# Tuning an antibody against a Luteimonas STAS domain

The target is a STAS domain-containing protein from Luteimonas: MAVATLDRDLGIEASGALKTALAAHLHAPSVELDAGGVERVHTAGLQVLLAWWQARESAGRQTRWSGCSETLRSAAATLGLATALGLDGLDDTHTHNGEQPS

The starting binder is an antibody Fv: VH: EVQLQESGPGLVKPSETLSLTCTVSGDSIRSSYLNWIRQPPGRALEWMGYINRRGLTFYSLSLRSRITISRDTSKNQYSLRLSSVTAADTAMYYCALQENGPFYKYYWGQGTTVTVSS VL: DIVLTQSPSSLSASVGDRVTITCRASESDPGDEPIDVHWFQQKPGKAPKLLIYLTSRLQSGVPSRFSGSGSGTDFTLTISSLQPEDFATYYCQQFDITPYTFGQGTKLEIK

Structure prediction before any mutation:
């Protein structure tokens, strides 16, 4: 099992570094993504992540989250990419607590 | 709590199509992989195939020409169709759901027996 | 296809014994990334239950006497001190490279 830890900054300037980091794991049978530390997200970074994620899915490879920051989840939701990145289940679990006593 | 329940006819005639449904309850279908797994009486588990969250399907080589897995998200249901069945397809059939999240979650249905007999 | 071969096919052991079951994959991933296996316990008439995932990670609620290890093509499930409730058939599964496959099973009988 391979672990890919995403950098704090997924901005425009970081997209090349992100692509290179993800390419190292493109063909791994199983990858855990740790994005708990992501603090800044740009559309270009999400597009790199999406392309990589979908290439793995098309090859029948397993990709799962071990952590995902609220910043990344919110950015993906705003751009309509939450379902495509496997984040809608995680986001749904957190957003429903606002309606319940806790 | 996610619960899975297989349903469908328990008896299917040879050469016909076996058709089963897996109903997911207790939670919505999420970013997950739904597997179909069977077990002939007294024998090992056999993975048949899965459908991922994008609706892409992957099948075992031995069944690829006869199997279709599909889903209906509006009904929280997944379907298995296996065409041209023979007695060798007699088995307990399970659906199993793997969720994509920070903790590995793997849910099995209780299974349903299908007998292929004339 | 990756064929998983379990050894032994069956065994008998006494309460308190240390039991080791092996699972050997016919090949590893062509890249440098190793495959992983999951271990399931199945009792008669019941659906399988996940014990160990990703080779060595203990599933929540599973007793700590169960452990997994391995690398490359060789994997083991160990029960450190066998209990009466551990009577079952054990399966390894690879869930990394399609088509996914199960081992043929190891039946554990307790005397």

The site spans helical residues around E57 and A84, a strand running through Q62 and R64, and loops around P29, G60 and G86. Target residues have no prefix, while H: and L: mark the antibody's heavy and light chains, each numbered sequentially. All structures here are modeled, and each binding outcome is a prediction drawn from them, not a measurement. Every trial is compared with the baseline, the best design so far.

## CDR-H2 and its neighboring heavy-chain loops

Trial 1 combines H:R53M in CDR-H2 with H:Y104E in CDR-H3, and predicted binding is greatly reduced. H:R53 forms a salt bridge with E57 and hydrogen bonds to the T83 and A84 backbone, which methionine cannot do, while H:Y104 rests against R64. The variant has no reliable pose, and either mutation could be responsible.

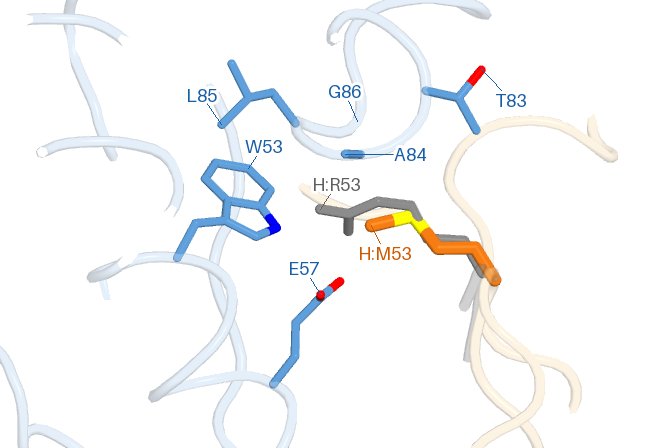
H:R53M laid onto the earlier pose near E57, T83 and A84, with the old side chain gray, the new one orange and target residues blue. Dashes in these pictures mark polar contacts in a single prediction; the text goes by what most predictions agree on, which may be fewer bonds.

Trial 2 pairs H:R30S in CDR-H1 with H:R53L, leaving predicted binding essentially unchanged. Position H:30 trades contact with G89 for D88, and the leucine keeps none of arginine's interactions. That salt bridge therefore looks dispensable, unless the serine compensates.

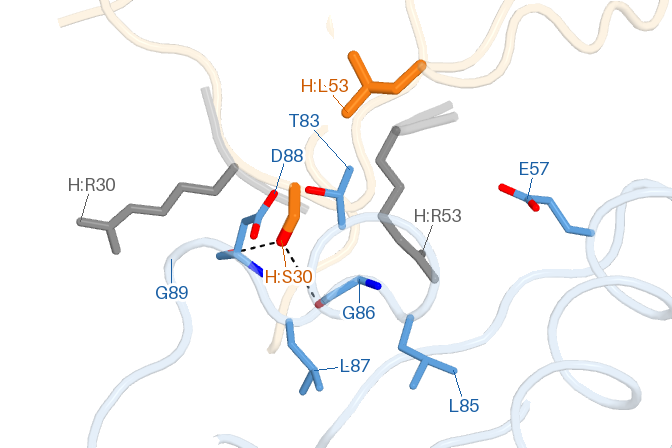
H:R30S and H:R53L with E57, T83, G86, D88 and G89.

## CDR-H3 and CDR-L1 along the strand and loops

In trial 3, H:P102I is predicted to diminish binding sharply. This CDR-H3 proline only grazes W65, S66 and L90, yet with isoleucine the complex cannot be placed reliably. Proline restricts the backbone, so its value may lie in shaping the loop.

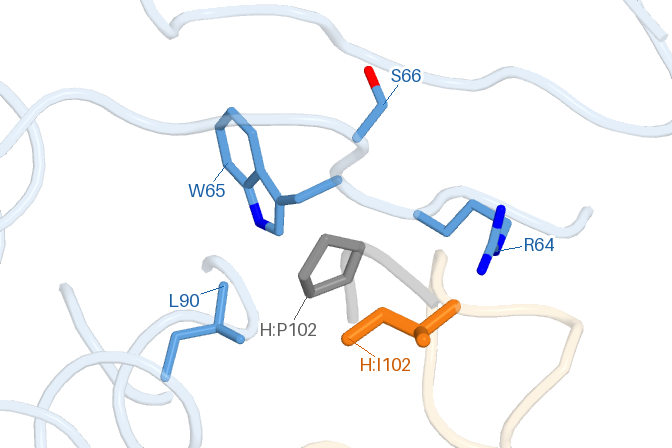
H:P102I laid onto the earlier pose beside W65, S66 and L90.

Trial 4 makes H:G101D in CDR-H3 and L:D29E in CDR-L1. Predicted binding is reduced. The glycine's backbone hydrogen bonds to R64, and L:D29 lies against P29. Adding a side chain to glycine could strain the loop, but the variant's pose is uncertain and the longer light-chain acid may also matter.

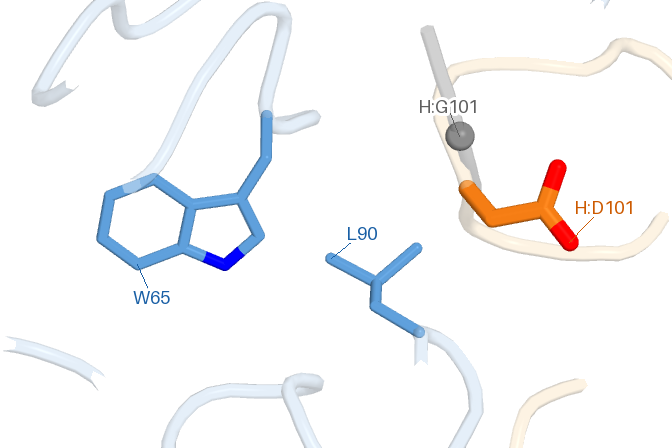
H:G101D near W65 and L90.

Trial 5, L:E33F in CDR-L1, is predicted to diminish binding. The glutamate touches A28, while the phenylalanine variant settles into no dependable pose. A bulky, nonpolar ring may suit this loop edge poorly.

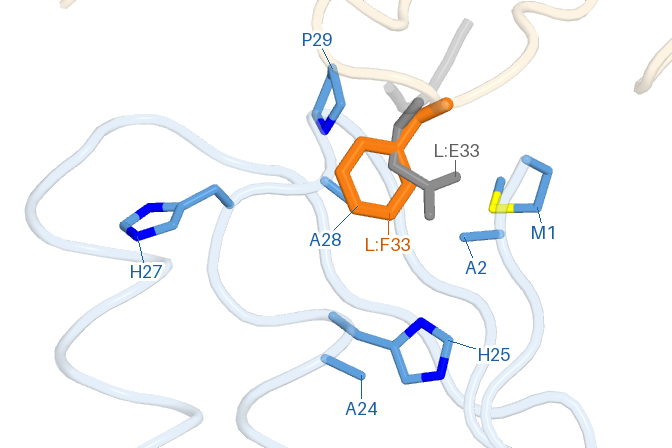
L:E33F beside M1, A2, A28 and P29.

With H:Y104I in trial 6, predicted binding is improved. Both residues lie against R64, so the contacts alone do not explain the gain. A compact hydrophobic branch may fit the arginine's aliphatic stem better than a ring does. H:Y104I joins the baseline.

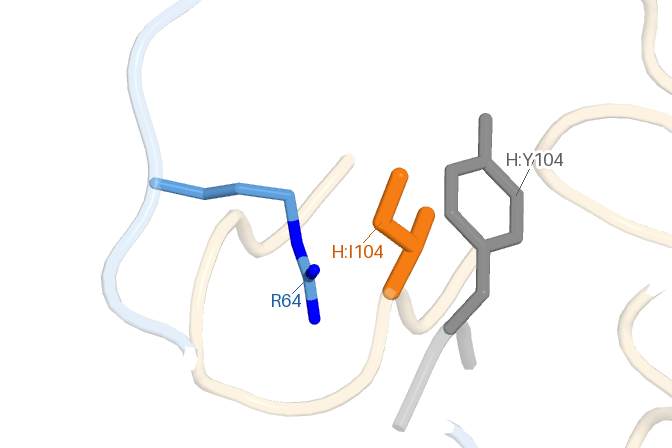
H:Y104I next to R64.

## Around G89, E57 and P29

Trial 7 combines H:R30S with H:E99R in CDR-H3, and predicted binding stays about the same. The serine gives up a faint contact with D88, and the new arginine just reaches G89. Elsewhere, H:R53 gains a hydrogen bond to the A84 backbone while H:I104 loses R64, changes that may offset each other.

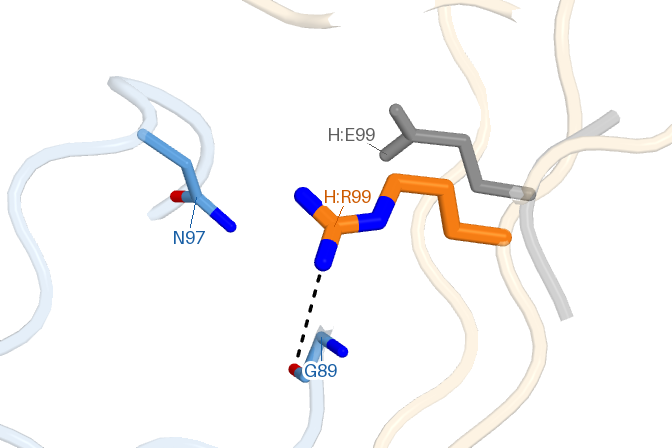
H:E99R near G89 and N97.

Trial 8 brings H:R54S in CDR-H2 and H:F103P in CDR-H3, which together are predicted to diminish binding. H:R54 hydrogen bonds to the Q54 backbone and leans on E57, whereas the short serine only skims E57. Proline loses the phenylalanine's contacts with Q100 and P101. Either loss could account for the drop.

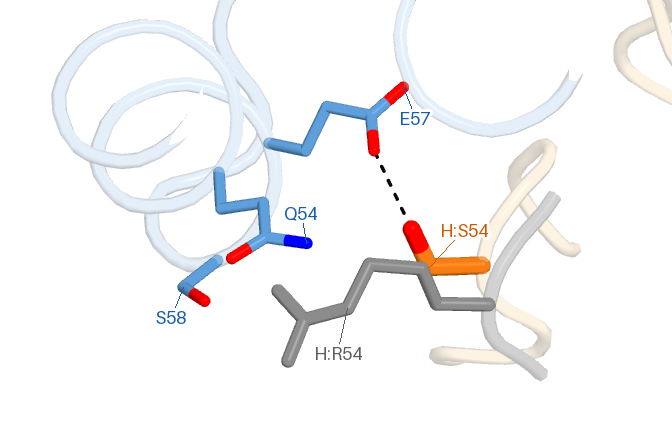
H:R54S beside Q54, E57 and S58.

For trial 9, H:I104T plus L:D96E in CDR-L3, predicted binding is roughly unchanged. The smaller, more polar threonine retains little contact with R64, while the longer glutamate keeps P29 and also reaches S30. A gain may be masking a loss, but the pair cannot establish that.

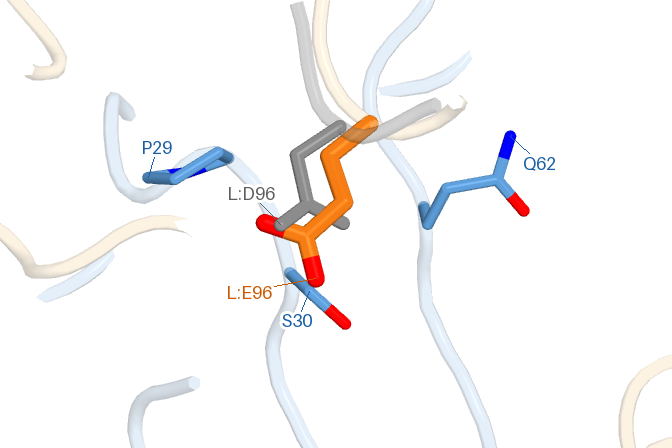
L:D96E with P29, S30 and Q62.

## The E57 helix and the G60 turn

Trial 10 makes H:R53Y and, in CDR-H3, H:K105Q. Predicted binding is improved. Tyrosine gives up arginine's salt bridge and its bond to T83, but hydrogen bonds to W53 and E57 and lies against both of them and G86. A ring tipped with a hydroxyl seems well matched to this partly aromatic, partly polar patch.

Neither residue at H:105 holds a steady contact, so tyrosine is the likelier contributor, though it is not tested alone. CDR-L3 also shifts: L:D96 and L:T98 form backbone hydrogen bonds with Q62 and G60, L:I97 meets R61, and L:F95 leaves Q62. Both mutations enter the baseline.

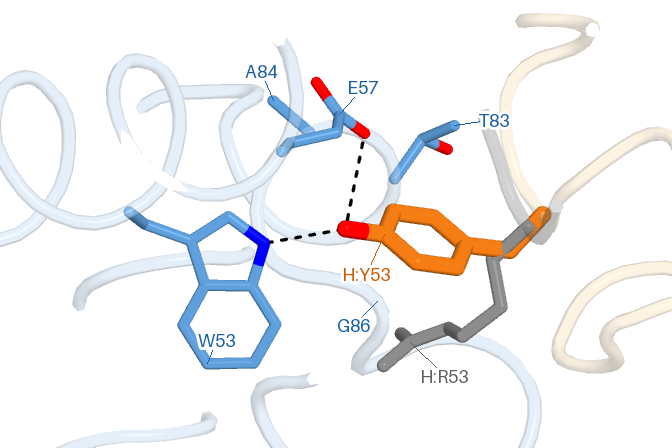
H:R53Y with W53, E57 and G86, the old binder laid onto the new pose.

Trial 11 introduces H:Y50P in CDR-H2, and predicted binding is greatly reduced. The tyrosine merely brushes G60, a contact proline loses. More tellingly, H:Y53 loses its hydrogen bonds to W53 and E57 and its contact with G86, despite new contacts at T83 and G60. Proline probably distorts the backbone that presents the loop.

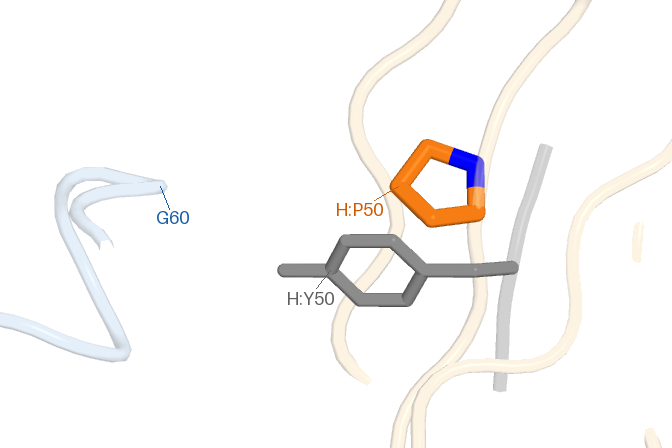
H:Y50P near G60.

In trial 12, H:Y33V in CDR-H1 and H:Y50T are jointly predicted to diminish binding. The smaller residues lose light contacts with Q62 and T63, and with G60, respectively. H:F58 also lets go of S58 and A59, although H:N100 gains a bond to the G86 backbone. One or both rings may support the surrounding loops.

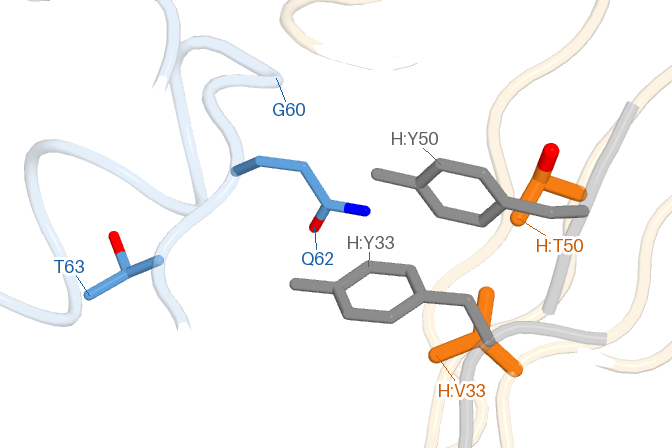
H:Y33V and H:Y50T with G60, Q62 and T63.

## The stretch from R61 to R64

Trial 13 makes H:I104T alone, and predicted binding is sharply reduced. Contact with R64 weakens again, and the light chain loses contacts from L:I35 to P29, L:I97 to R61 and L:T98 to G60. Isoleucine may steady the whole pose. The milder result in trial 9 could reflect either L:D96E or the different baseline.

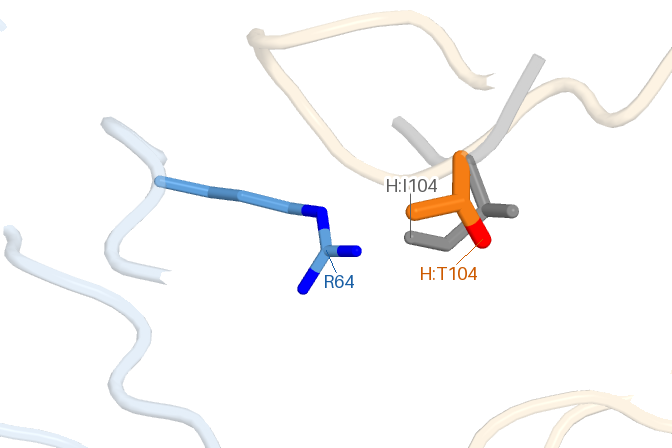
H:I104T next to R64.

Trial 14, L:I97V in CDR-L3, is predicted to diminish binding. Isoleucine sits against R61, but valine, one carbon smaller, only brushes R61 and P29. The extra reach appears to matter, even though H:R54 picks up A84 and L:F95 regains Q62.

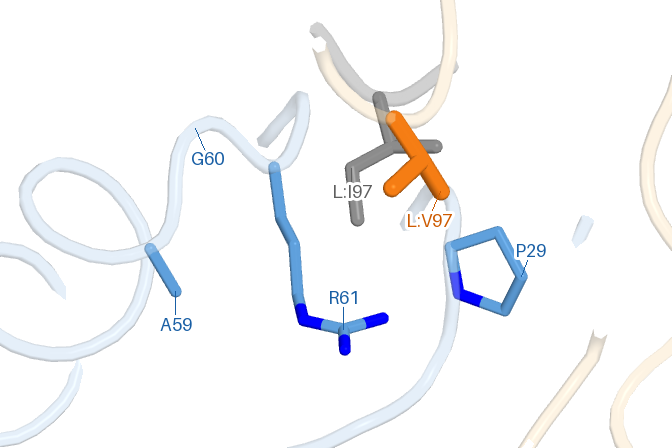
L:I97V beside P29, G60 and R61.

## CDR-H1, CDR-H2 and the G86 loop

Trial 15 pairs H:G26T with H:Y33F, both in CDR-H1, and is predicted to boost binding. Position H:26 has no steady target contact before or after. Phenylalanine settles against Q62, which tyrosine only grazes, perhaps because dropping the hydroxyl lets the ring sit closer. H:S31 gains contact with G86 and a backbone hydrogen bond to D88, and H:R54 reaches A84. Threonine might help by reshaping the loop, so the credit stays with the pair, and both are carried forward.

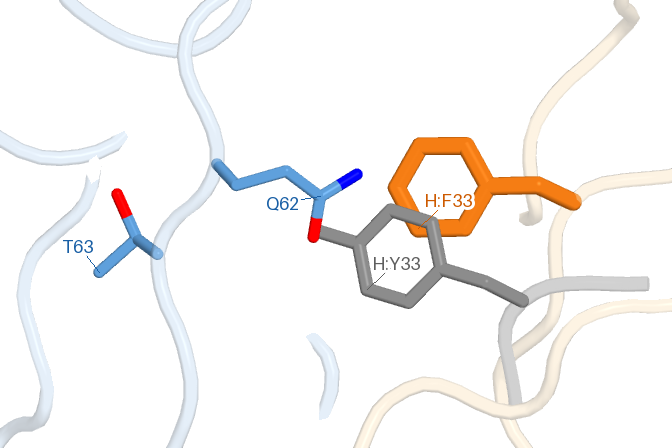
H:Y33F beside Q62 and T63.

With H:R30K and H:Y53E in trial 16, predicted binding is greatly reduced. Lysine keeps arginine's faint contacts with D88 and G89. Glutamate loses tyrosine's hydrogen bonds to W53 and E57 and its contact with G86, managing only to skim T83. H:S31 also releases D88, and H:R54 loses its close fit with E57. Placing an acid near the acidic E57 is the likely problem, though the mutation is not isolated.

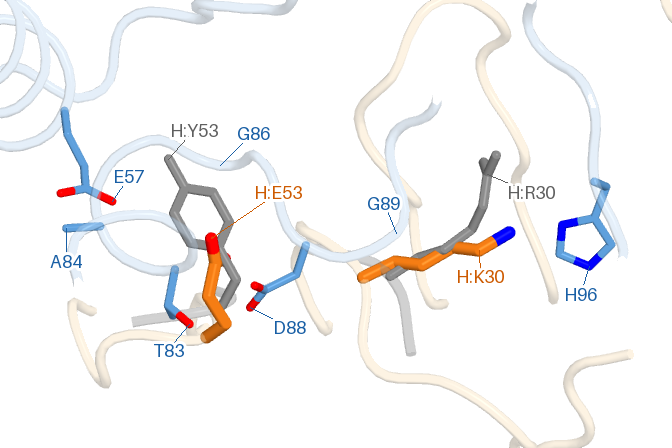
H:Y53E and H:R30K with E57, T83, G86, D88 and G89.

## The whole interface

The best design comes from trial 15 and carries H:G26T, H:Y33F, H:R53Y, H:Y104I and H:K105Q. Its predicted binding is greatly improved over the start, and its modeled interface is confident.

The final sequence is: VH: EVQLQESGPGLVKPSETLSLTCTVSTDSIRSSFLNWIRQPPGRALEWMGYINYRGLTFYSLSLRSRITISRDTSKNQYSLRLSSVTAADTAMYYCALQENGPFIQYYWGQGTTVTVSS VL: DIVLTQSPSSLSASVGDRVTITCRASESDPGDEPIDVHWFQQKPGKAPKLLIYLTSRLQSGVPSRFSGSGSGTDFTLTISSLQPEDFATYYCQQFDITPYTFGQGTKLEIK

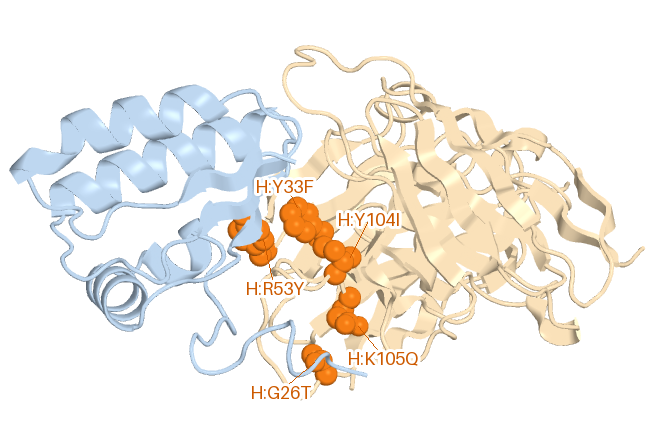
The final complex, with the target pale blue, the binder pale orange and side chains that differ from the start as orange spheres.

At the target's helical patch, the predictions favor a hydrogen-bonding aromatic at H:53 facing W53 and E57, with H:R54 beside it to supply a salt bridge to E57. Along the strand, they favor hydrophobic side chains of the right size: isoleucine at H:104 against R64 and, with less certainty, phenylalanine at H:33 against Q62. Isoleucine is also preferred to valine at L:97, near P29 and R61.

Backbone hydrogen bonds help tie the modeled interface together, linking H:S31 to D88, L:D96 to Q62 and L:T98 to G60. H:F58 covers S58 through G60, and L:R57 pairs with E32.

The predictions argue against proline at H:50, isoleucine in place of H:P102, phenylalanine at L:33 and, on the later baseline, threonine at H:104. Evidence from paired mutations also cautions against an acid at H:53, aspartate in place of H:G101, and shrinking the side chains at H:33, H:50, H:54 or H:103.